A phenylalanine sat near the C terminus of the target, its hydrophobic ring flanked in sequence by a lysine and a glutamate. The target was a CPCC family cysteine-rich protein from Ruminococcus, or possibly one domain of it, and the binder was an antibody Fv.

Target sequence: MVLFLKRKCPCCGCKTLNTENNSMYEICPVCFWEYDPIQNDNPNYSGGANSISLFDAIHNYQKYGAISKEYISFVRNPYKFEK

Starting design: VH: QVQLPESGPRLVKPSETLSLTCSVSGESIFSGGIYWTWIRQHPGKGLEWIGNIDVEEDPDYSPSLKTRLTISIDTSKNQFYLRLNSATAADTAVYYCARDAPAEVGGELQGTPIDVWGQGTTVTVSS VL: DIVMTQSPLSLPVTPGEPASISCRSSQSVRYNKDLSDLDWYLQKPGQSPQLLIYLASNRASGVPDRFSGSGSGTYFTLKISRVEAEDVGVYYCMQDFDYLSTFGQGTKVEIK

This is the structural model for those sequences.
Amino acid sequence: MVLFLKRKCPCCGCKTLNTENNSMYEICPVCFWEYDPIQNDNPNYSGGANSISLFDAIHNYQKYGAISKEYISFVRNPYKFEK
Amino acid sequence: QVQLPESGPRLVKPSETLSLTCSVSGESIFSGGIYWTWIRQHPGKGLEWIGNIDVEEDPDYSPSLKTRLTISIDTSKNQFYLRLNSATAADTAVYYCARDAPAEVGGELQGTPIDVWGQGTTVTVSS
Amino acid sequence: DIVMTQSPLSLPVTPGEPASISCRSSQSVRYNKDLSDLDWYLQKPGQSPQLLIYLASNRASGVPDRFSGSGSGTYFTLKISRVEAEDVGVYYCMQDFDYLSTFGQGTKVEIK
Repeated sequence: MVLFLKRKCPCCGCKTLNTENNSMYEICPVCFWEYDPIQNDNPNYSGGANSISLFDAIHNYQKYGAISKEYISFVRNPYKFEK
Repeated sequence: QVQLPESGPRLVKPSETLSLTCSVSGESIFSGGIYWTWIRQHPGKGLEWIGNIDVEEDPDYSPSLKTRLTISIDTSKNQFYLRLNSATAADTAVYYCARDAPAEVGGELQGTPIDVWGQGTTVTVSS
Repeated sequence: DIVMTQSPLSLPVTPGEPASISCRSSQSVRYNKDLSDLDWYLQKPGQSPQLLIYLASNRASGVPDRFSGSGSGTYFTLKISRVEAEDVGVYYCMQDFDYLSTFGQGTKVEIK
């Protein structure tokens, strides 16, 4: 499989998301953001696949290492090839 | 089967540039997530990581060599290169090129071990 | 950068006996509870290094099952359950967690 089939998560910027289609249900293993094309196109919108907006999730990731404190134990550090 | 032969001058004069080529065969060097790596080993000593480069031409360098070091890649020739400026006798070593690639654990790609090594080439820096 | 420290640096062994090598990192190389970026290599006399163990505990293809790795975070162990003559050489741990990869100093295993 060709490794550059992965695309960047809009929350953490890591190349963790499949490029095969823009699946609305794919969760980033590094930050726990669930890709949502509505929240991607409207980064202030809360209430999509994620209960918080993309901008709030980005801020939380920078502060906690996950989209919220409750998900810290569900995520991992990125691999070198994901950065 | 992937092979990584090293080539270049075996004798380098002090103050000159040490230049080596790694020719990748058995796969395309244009592969995302792979880090094309240089490692050296001084006589009777252990392994020293020098640096790497990926297909986005974004190198990482060992801090001890960073000011003298350039690693580059040419995807059309399927090669990557080492240049070490201002060579001294302390740069005498066996130089390896290597492939630092994601490995599968439970069907998922994880980590980037060095899974392929070149045979090594000895470079001597002497007048 | 992350400093890798191996112990012992020299390990004379008797064939058929177990052997153990430790590696400590100056910082955690842990991705999560199950994965740490610690690899083991063997350089047999006159040869290039070869991968033995990746991500602390996964054997590379073709590596005999007498080799096993364990550990997490900052402390790791390579074990050989019954040493054979072809196991002589220098063993290295390496972290690839950081952008700047680093090797341990090496452990020379030789038949006594």

All structures and effects on binding came from computation, not measurement. Residues were numbered sequentially along each chain, not by an antibody scheme. Each mutant was built on the template, meaning the best design up to that point, and compared with it.

## Heavy 32

With proline in place of heavy Gly32, the mutant ranked about level with the starting design, which remained the template. The new ring in CDR-H1 rested against target Leu5. The starting design could not be placed reliably on the target, so there were no earlier contacts to compare.

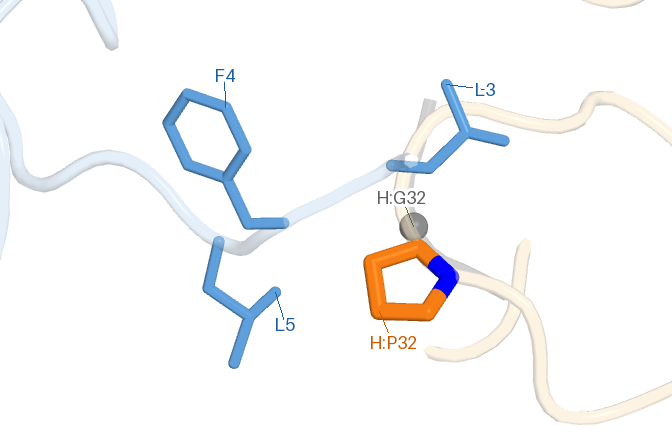
Proline (new, orange) in place of heavy Gly32 (old, gray), with target Leu3, Phe4 and Leu5 (blue). The close-ups each come from a single predicted structure, whose polar contacts are dashed; the discussion ignores those that don't recur across predictions.

## Heavy 35 and light 99

Phenylalanine in place of heavy Tyr35, together with threonine in place of light Tyr99, improved the modelled interface, and both were carried forward. In CDR-H1, Phe35 packed against target Lys80 and Phe81, while Thr99 in CDR-L3 only grazed target Lys80 and Lys83. A ring without a hydroxyl may have suited the neighboring aromatic ring and lysine carbons, or the smaller threonine may have made room.

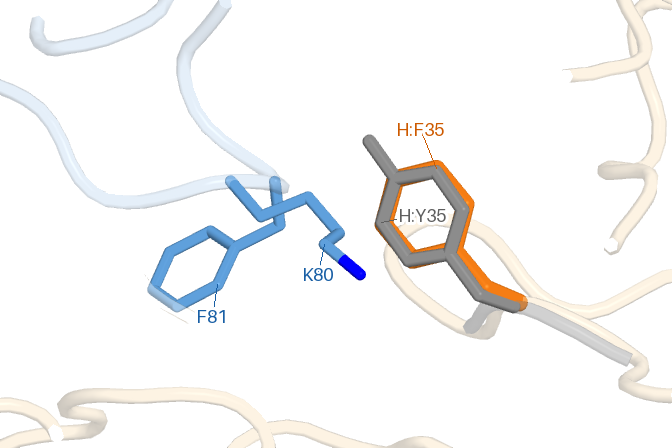
Phenylalanine in place of heavy Tyr35, beside target Lys80 and Phe81.

## Light 31

Tryptophan in place of light Tyr31 came out far behind in the prediction. This CDR-L1 tyrosine had lain along target Asn77, Pro78 and Tyr79, with a backbone-to-backbone hydrogen bond to the asparagine. The mutant had no dependable binding mode, perhaps because the larger indole could not fit while the backbones stayed so close.

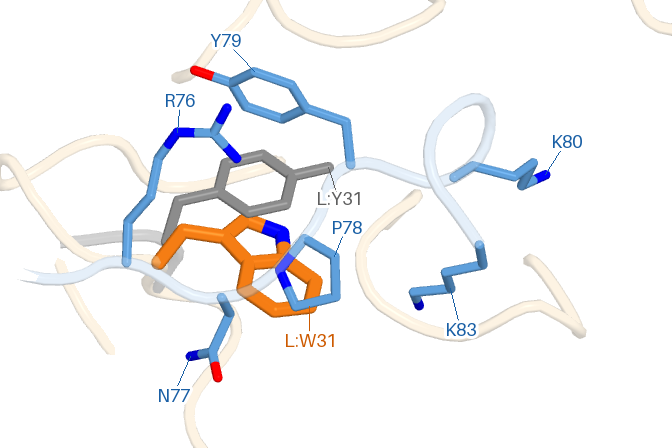
Tryptophan in place of light Tyr31, overlaid on the template's pose near target Asn77, Pro78 and Tyr79.

## Heavy 100 and light 97

A mutant with asparagine in place of heavy Asp100 and histidine in place of light Phe97 ranked much lower, and its placement was uncertain. Asp100 in CDR-H3 had formed a salt bridge with target Lys80. Phe97 in CDR-L3 had packed against target Asn77 and hydrogen-bonded through its backbone to target Lys83. Either the lost charge or the more polar ring could have been responsible.

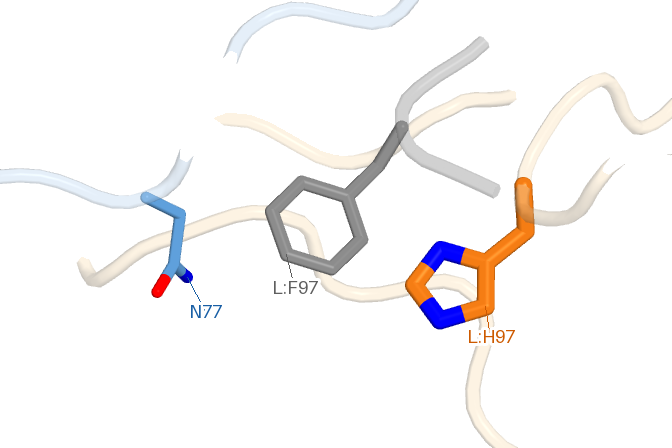
Histidine in place of light Phe97, next to target Asn77.

## Heavy 102

With arginine in place of heavy Pro102, the modelled interface deteriorated sharply. The CDR-H3 proline had offered target Phe81 a compact, nonpolar surface. A long, charged side chain probably matched that ring poorly and may also have loosened the loop; no convincing complex emerged.

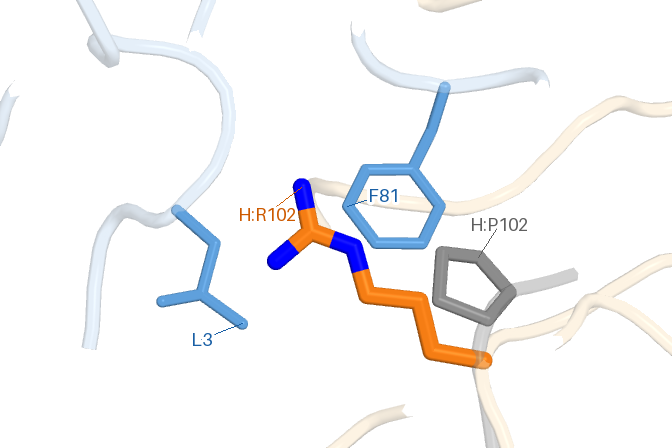
Arginine in place of heavy Pro102, with target Leu3 and Phe81.

## Heavy 111 and light 101

Leucine in place of heavy Gly111 and arginine in place of light Ser101 fell far behind in the prediction, leaving the docking unresolved. Gly111 in CDR-H3 had brushed target Tyr79 and Phe81, and Ser101 in CDR-L3 had hydrogen-bonded to target Lys80. Arginine would have put positive charge beside that lysine, though crowding by leucine was also plausible.

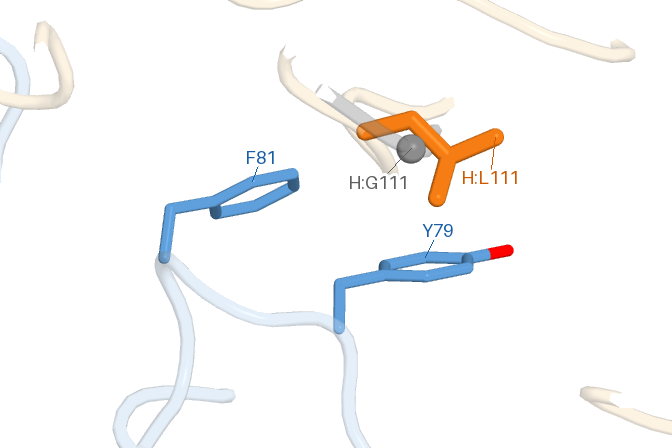
Leucine in place of heavy Gly111, laid onto the template's pose by target Tyr79 and Phe81.

## Heavy 35 and light 30

Tyrosine in place of heavy Phe35, paired with threonine in place of light Arg30, ranked far lower and gave no trustworthy arrangement. Phe35 had lain against target Lys80 and Phe81, and the backbone of Arg30 in CDR-L1 had hydrogen-bonded to target Asn77. The result was consistent with an unwelcome hydroxyl at heavy 35, but again that position had not changed alone.

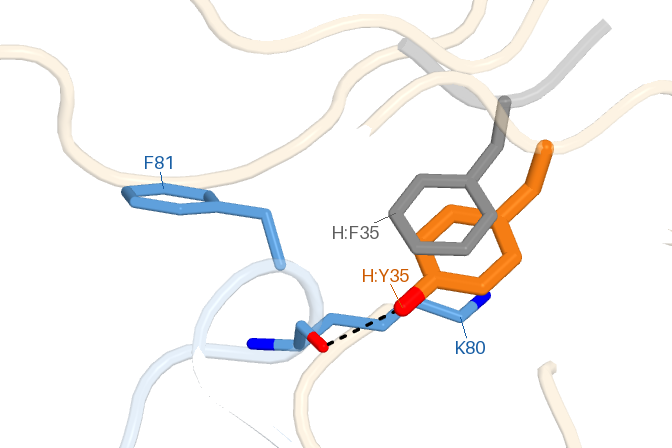
Tyrosine in place of heavy Phe35, with target Lys80 and Phe81.

## Heavy 111 and light 96

Serine in place of heavy Gly111 and asparagine in place of light Asp96 left the ranking essentially unchanged and were not kept. Serine only skimmed target Phe81, and the CDR-L3 asparagine held target Lys80 by a hydrogen bond instead of a salt bridge. Heavy Asp100 also lost its bridge to that lysine, while heavy Leu109 replaced heavy Pro102 against target Phe81. The contacts did not clearly explain why these losses cost so little.

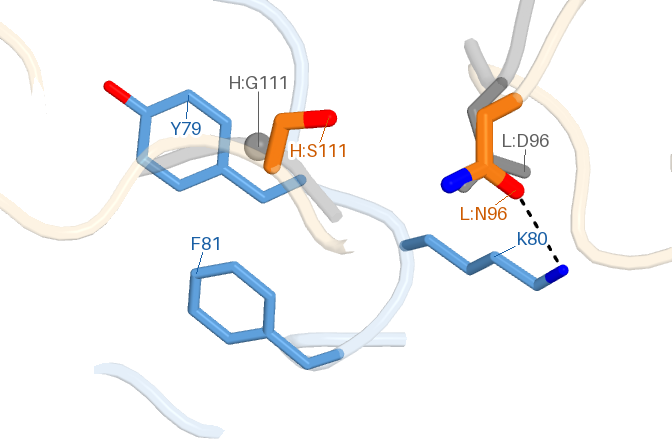
Asparagine in place of light Asp96 and serine in place of heavy Gly111, with target Tyr79, Lys80 and Phe81.

## Heavy 33 and 103

With valine in place of heavy Gly33 and proline in place of heavy Ala103, the mutant came out ahead in the prediction and became the template. In CDR-H1, valine packed against target Phe4 and Phe81, which glycine had scarcely reached, and heavy Leu109 also met Phe81. Neither residue at heavy 103 made a lasting contact. Added hydrophobic surface was a likely explanation, although proline may have helped by stiffening CDR-H3.

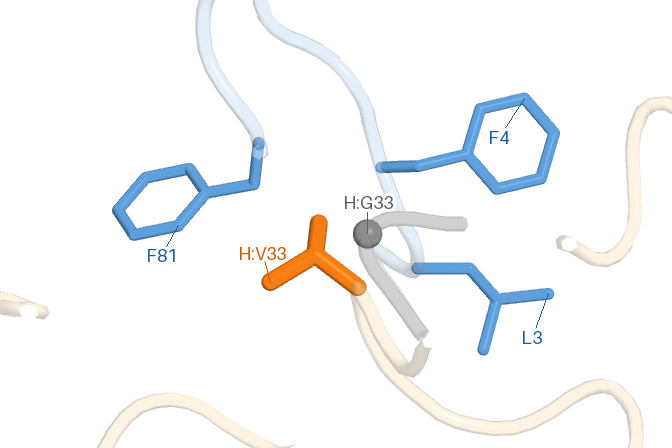
Valine in place of heavy Gly33, near target Leu3, Phe4 and Phe81.

## Heavy 109 and 112

Histidines in place of heavy Leu109 and Thr112 made the modelled interface deteriorate. Both original CDR-H3 residues had leaned on target Phe81. Afterward, His109 touched target Phe4 and Phe81, and His112 lay against target Lys80. Contact thus persisted, but polar imidazoles may have covered this hydrophobic patch less well.

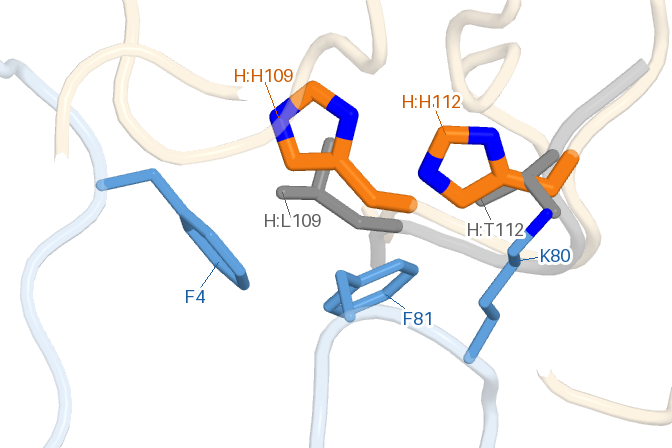
Histidines in place of heavy Leu109 and Thr112, with target Phe4, Lys80 and Phe81.

## Heavy 112

Glutamine in place of heavy Thr112 ranked alongside the template and was set aside. It kept the packing against target Phe81, hydrogen-bonded to that residue's backbone and reached target Lys80. Losses elsewhere may have offset these gains: heavy Asp100 gave up its salt bridge, and light Asn32 left target Arg76.

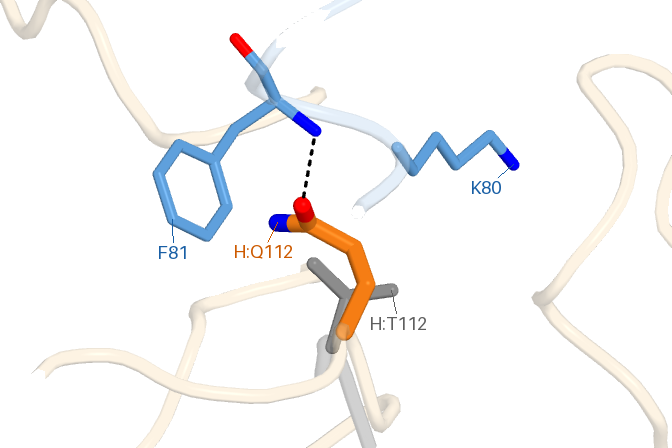
Glutamine in place of heavy Thr112, beside target Lys80 and Phe81.

## Light 31 and 32

Given phenylalanine in place of light Tyr31 and arginine in place of light Asn32, the design ranked far lower and could not be docked with confidence. Tyr31 had covered target Asn77 through Tyr79, and Asn32 had rested on target Arg76. Repulsion between arginines was one possible cause, and the missing tyrosine hydroxyl another.

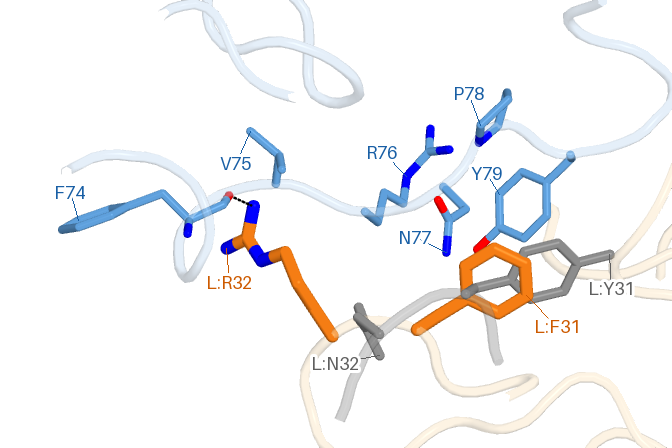
Phenylalanine in place of light Tyr31 and arginine in place of light Asn32, along target Phe74 through Tyr79.

## Heavy 109 and light 32

Isoleucine in place of heavy Leu109 and phenylalanine in place of light Asn32 came out far behind in the prediction, with no settled orientation. Leucine had contacted target Phe81, and asparagine target Arg76. Both mutants that enlarged light 32 had now fared badly, which suggested limited room more than charge alone, though each carried another substitution.

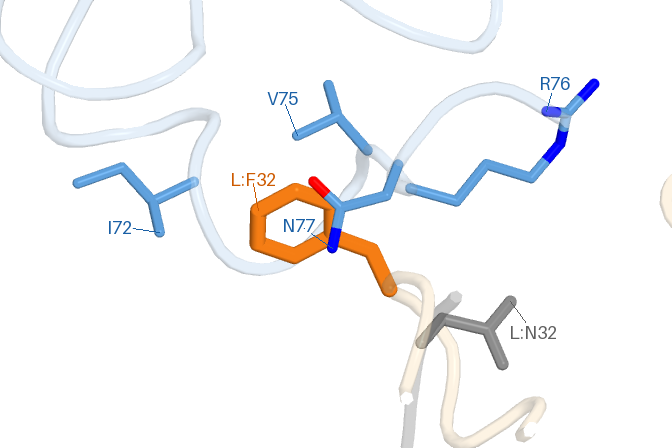
Phenylalanine in place of light Asn32, overlaid on the template's pose near target Val75, Arg76 and Asn77.

## Heavy 113

Serine in place of heavy Pro113 improved the modelled interface and joined the template. Neither residue engaged the target steadily, so the effect was presumably indirect. Heavy Gln110 gained a hydrogen bond to target Tyr79, while heavy Leu109 left target Phe81 and light Asn32 left target Arg76. Removing proline's backbone constraint may have let CDR-H3 settle differently.

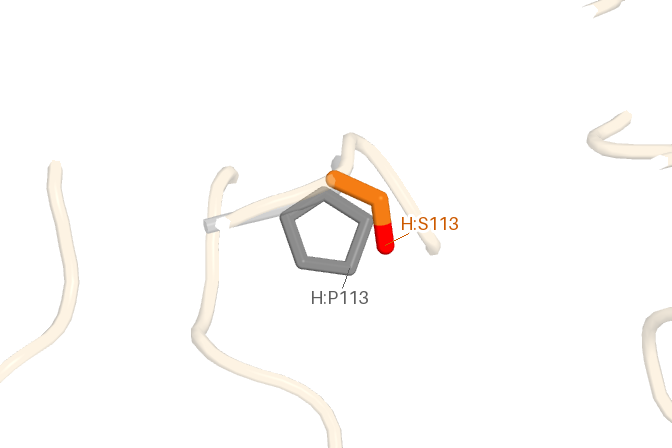
Serine in place of heavy Pro113, with no target residue near enough to draw.

## Heavy 110

Valine in place of heavy Gln110 made little difference to the ranking, and the template stood. Valine still packed against target Tyr79 but could not make glutamine's hydrogen bond, and heavy Leu109 returned to target Phe81. The bond therefore seemed dispensable, perhaps because packing compensated.

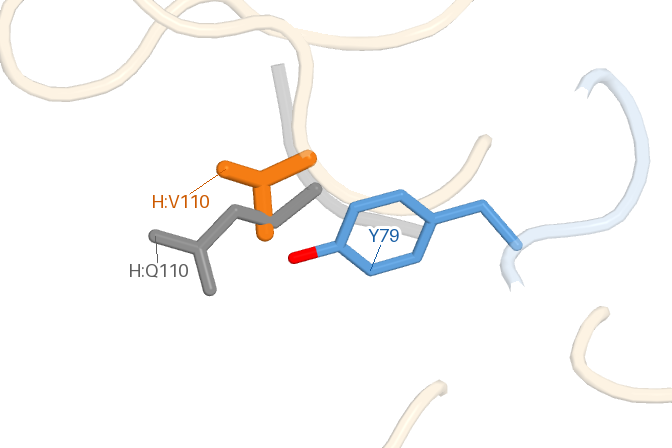
Valine in place of heavy Gln110, beside target Tyr79.

## Heavy 32 revisited

Proline in place of heavy Gly32, now on the updated template, again came out roughly even and was not retained. Glycine had made no persistent contact, whereas proline reached target Leu5. Light Phe97 lost its backbone hydrogen bond to target Lys83, possibly cancelling any benefit.

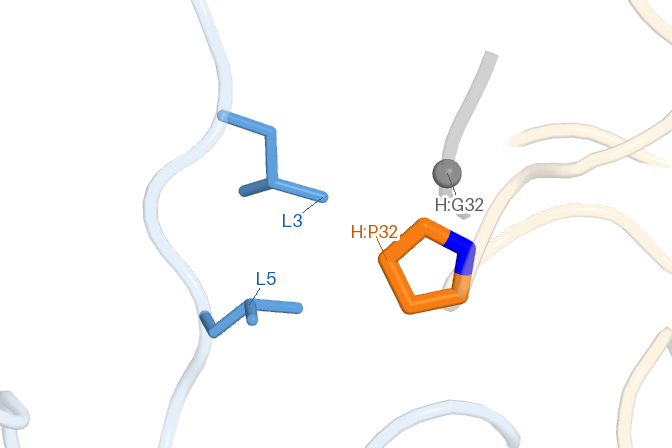
Proline in place of heavy Gly32, with target Leu3 and Leu5.

## Heavy 110 and light 60

Combining valine in place of heavy Gln110 with phenylalanine in place of light Ala60 left the prediction much the same, so neither was adopted. Valine again lay against target Tyr79 without a hydrogen bond, and heavy Leu109 regained target Phe81. Light 60, in CDR-L2, had no stable target contact before or after.

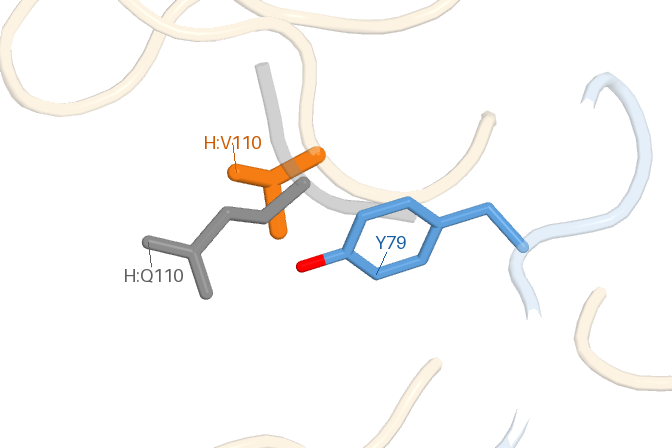
Valine in place of heavy Gln110, shown with target Tyr79.

## The resulting design

The best design was the template that acquired heavy Ser113. It also carried heavy Val33, Phe35 and Pro103 and light Thr99. It ranked far higher than the start, and its interface was predicted with moderate confidence.

Final sequence: VH: QVQLPESGPRLVKPSETLSLTCSVSGESIFSGVIFWTWIRQHPGKGLEWIGNIDVEEDPDYSPSLKTRLTISIDTSKNQFYLRLNSATAADTAVYYCARDAPPEVGGELQGTSIDVWGQGTTVTVSS VL: DIVMTQSPLSLPVTPGEPASISCRSSQSVRYNKDLSDLDWYLQKPGQSPQLLIYLASNRASGVPDRFSGSGSGTYFTLKISRVEAEDVGVYYCMQDFDTLSTFGQGTKVEIK

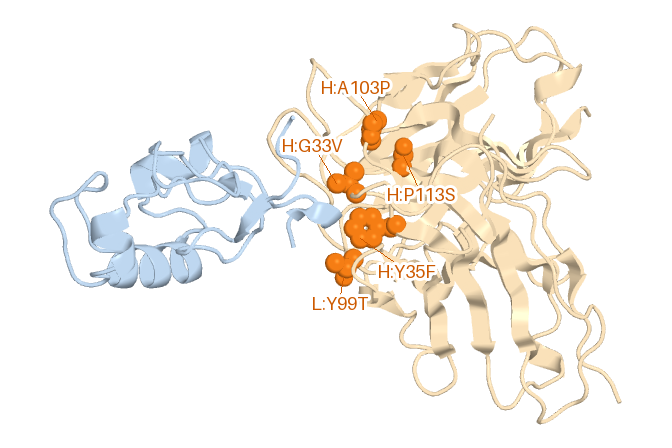
The whole final complex, with the target pale blue, the binder pale orange and side chains differing from the start as orange spheres.

## What the predictions favored

The predictions favored nonpolar side chains around target Phe81, supplied by heavy Val33, Phe35 and Pro102. Target Lys80 took acidic or hydrogen-bonding partners: heavy Asp100, light Asp96 and light Ser101, although one mutant tolerated asparagine at light 96. Heavy Glu56, never varied, formed a salt bridge with target Lys15.

Along target Asn77 to Tyr79, the favored design used backbone hydrogen bonds from light Arg30 and Tyr31, with packing from light Tyr31, Leu35 and Phe97. Glutamine or valine served at heavy 110, and serine was preferred to proline at heavy 113.

The clearest things to avoid were tryptophan at light 31 and arginine at heavy 102. Paired substitutions argued less firmly against a hydroxyl on the heavy 35 ring, a neutral heavy 100, histidines around target Phe81, bulk at light 32 and positive charge beside target Lys80.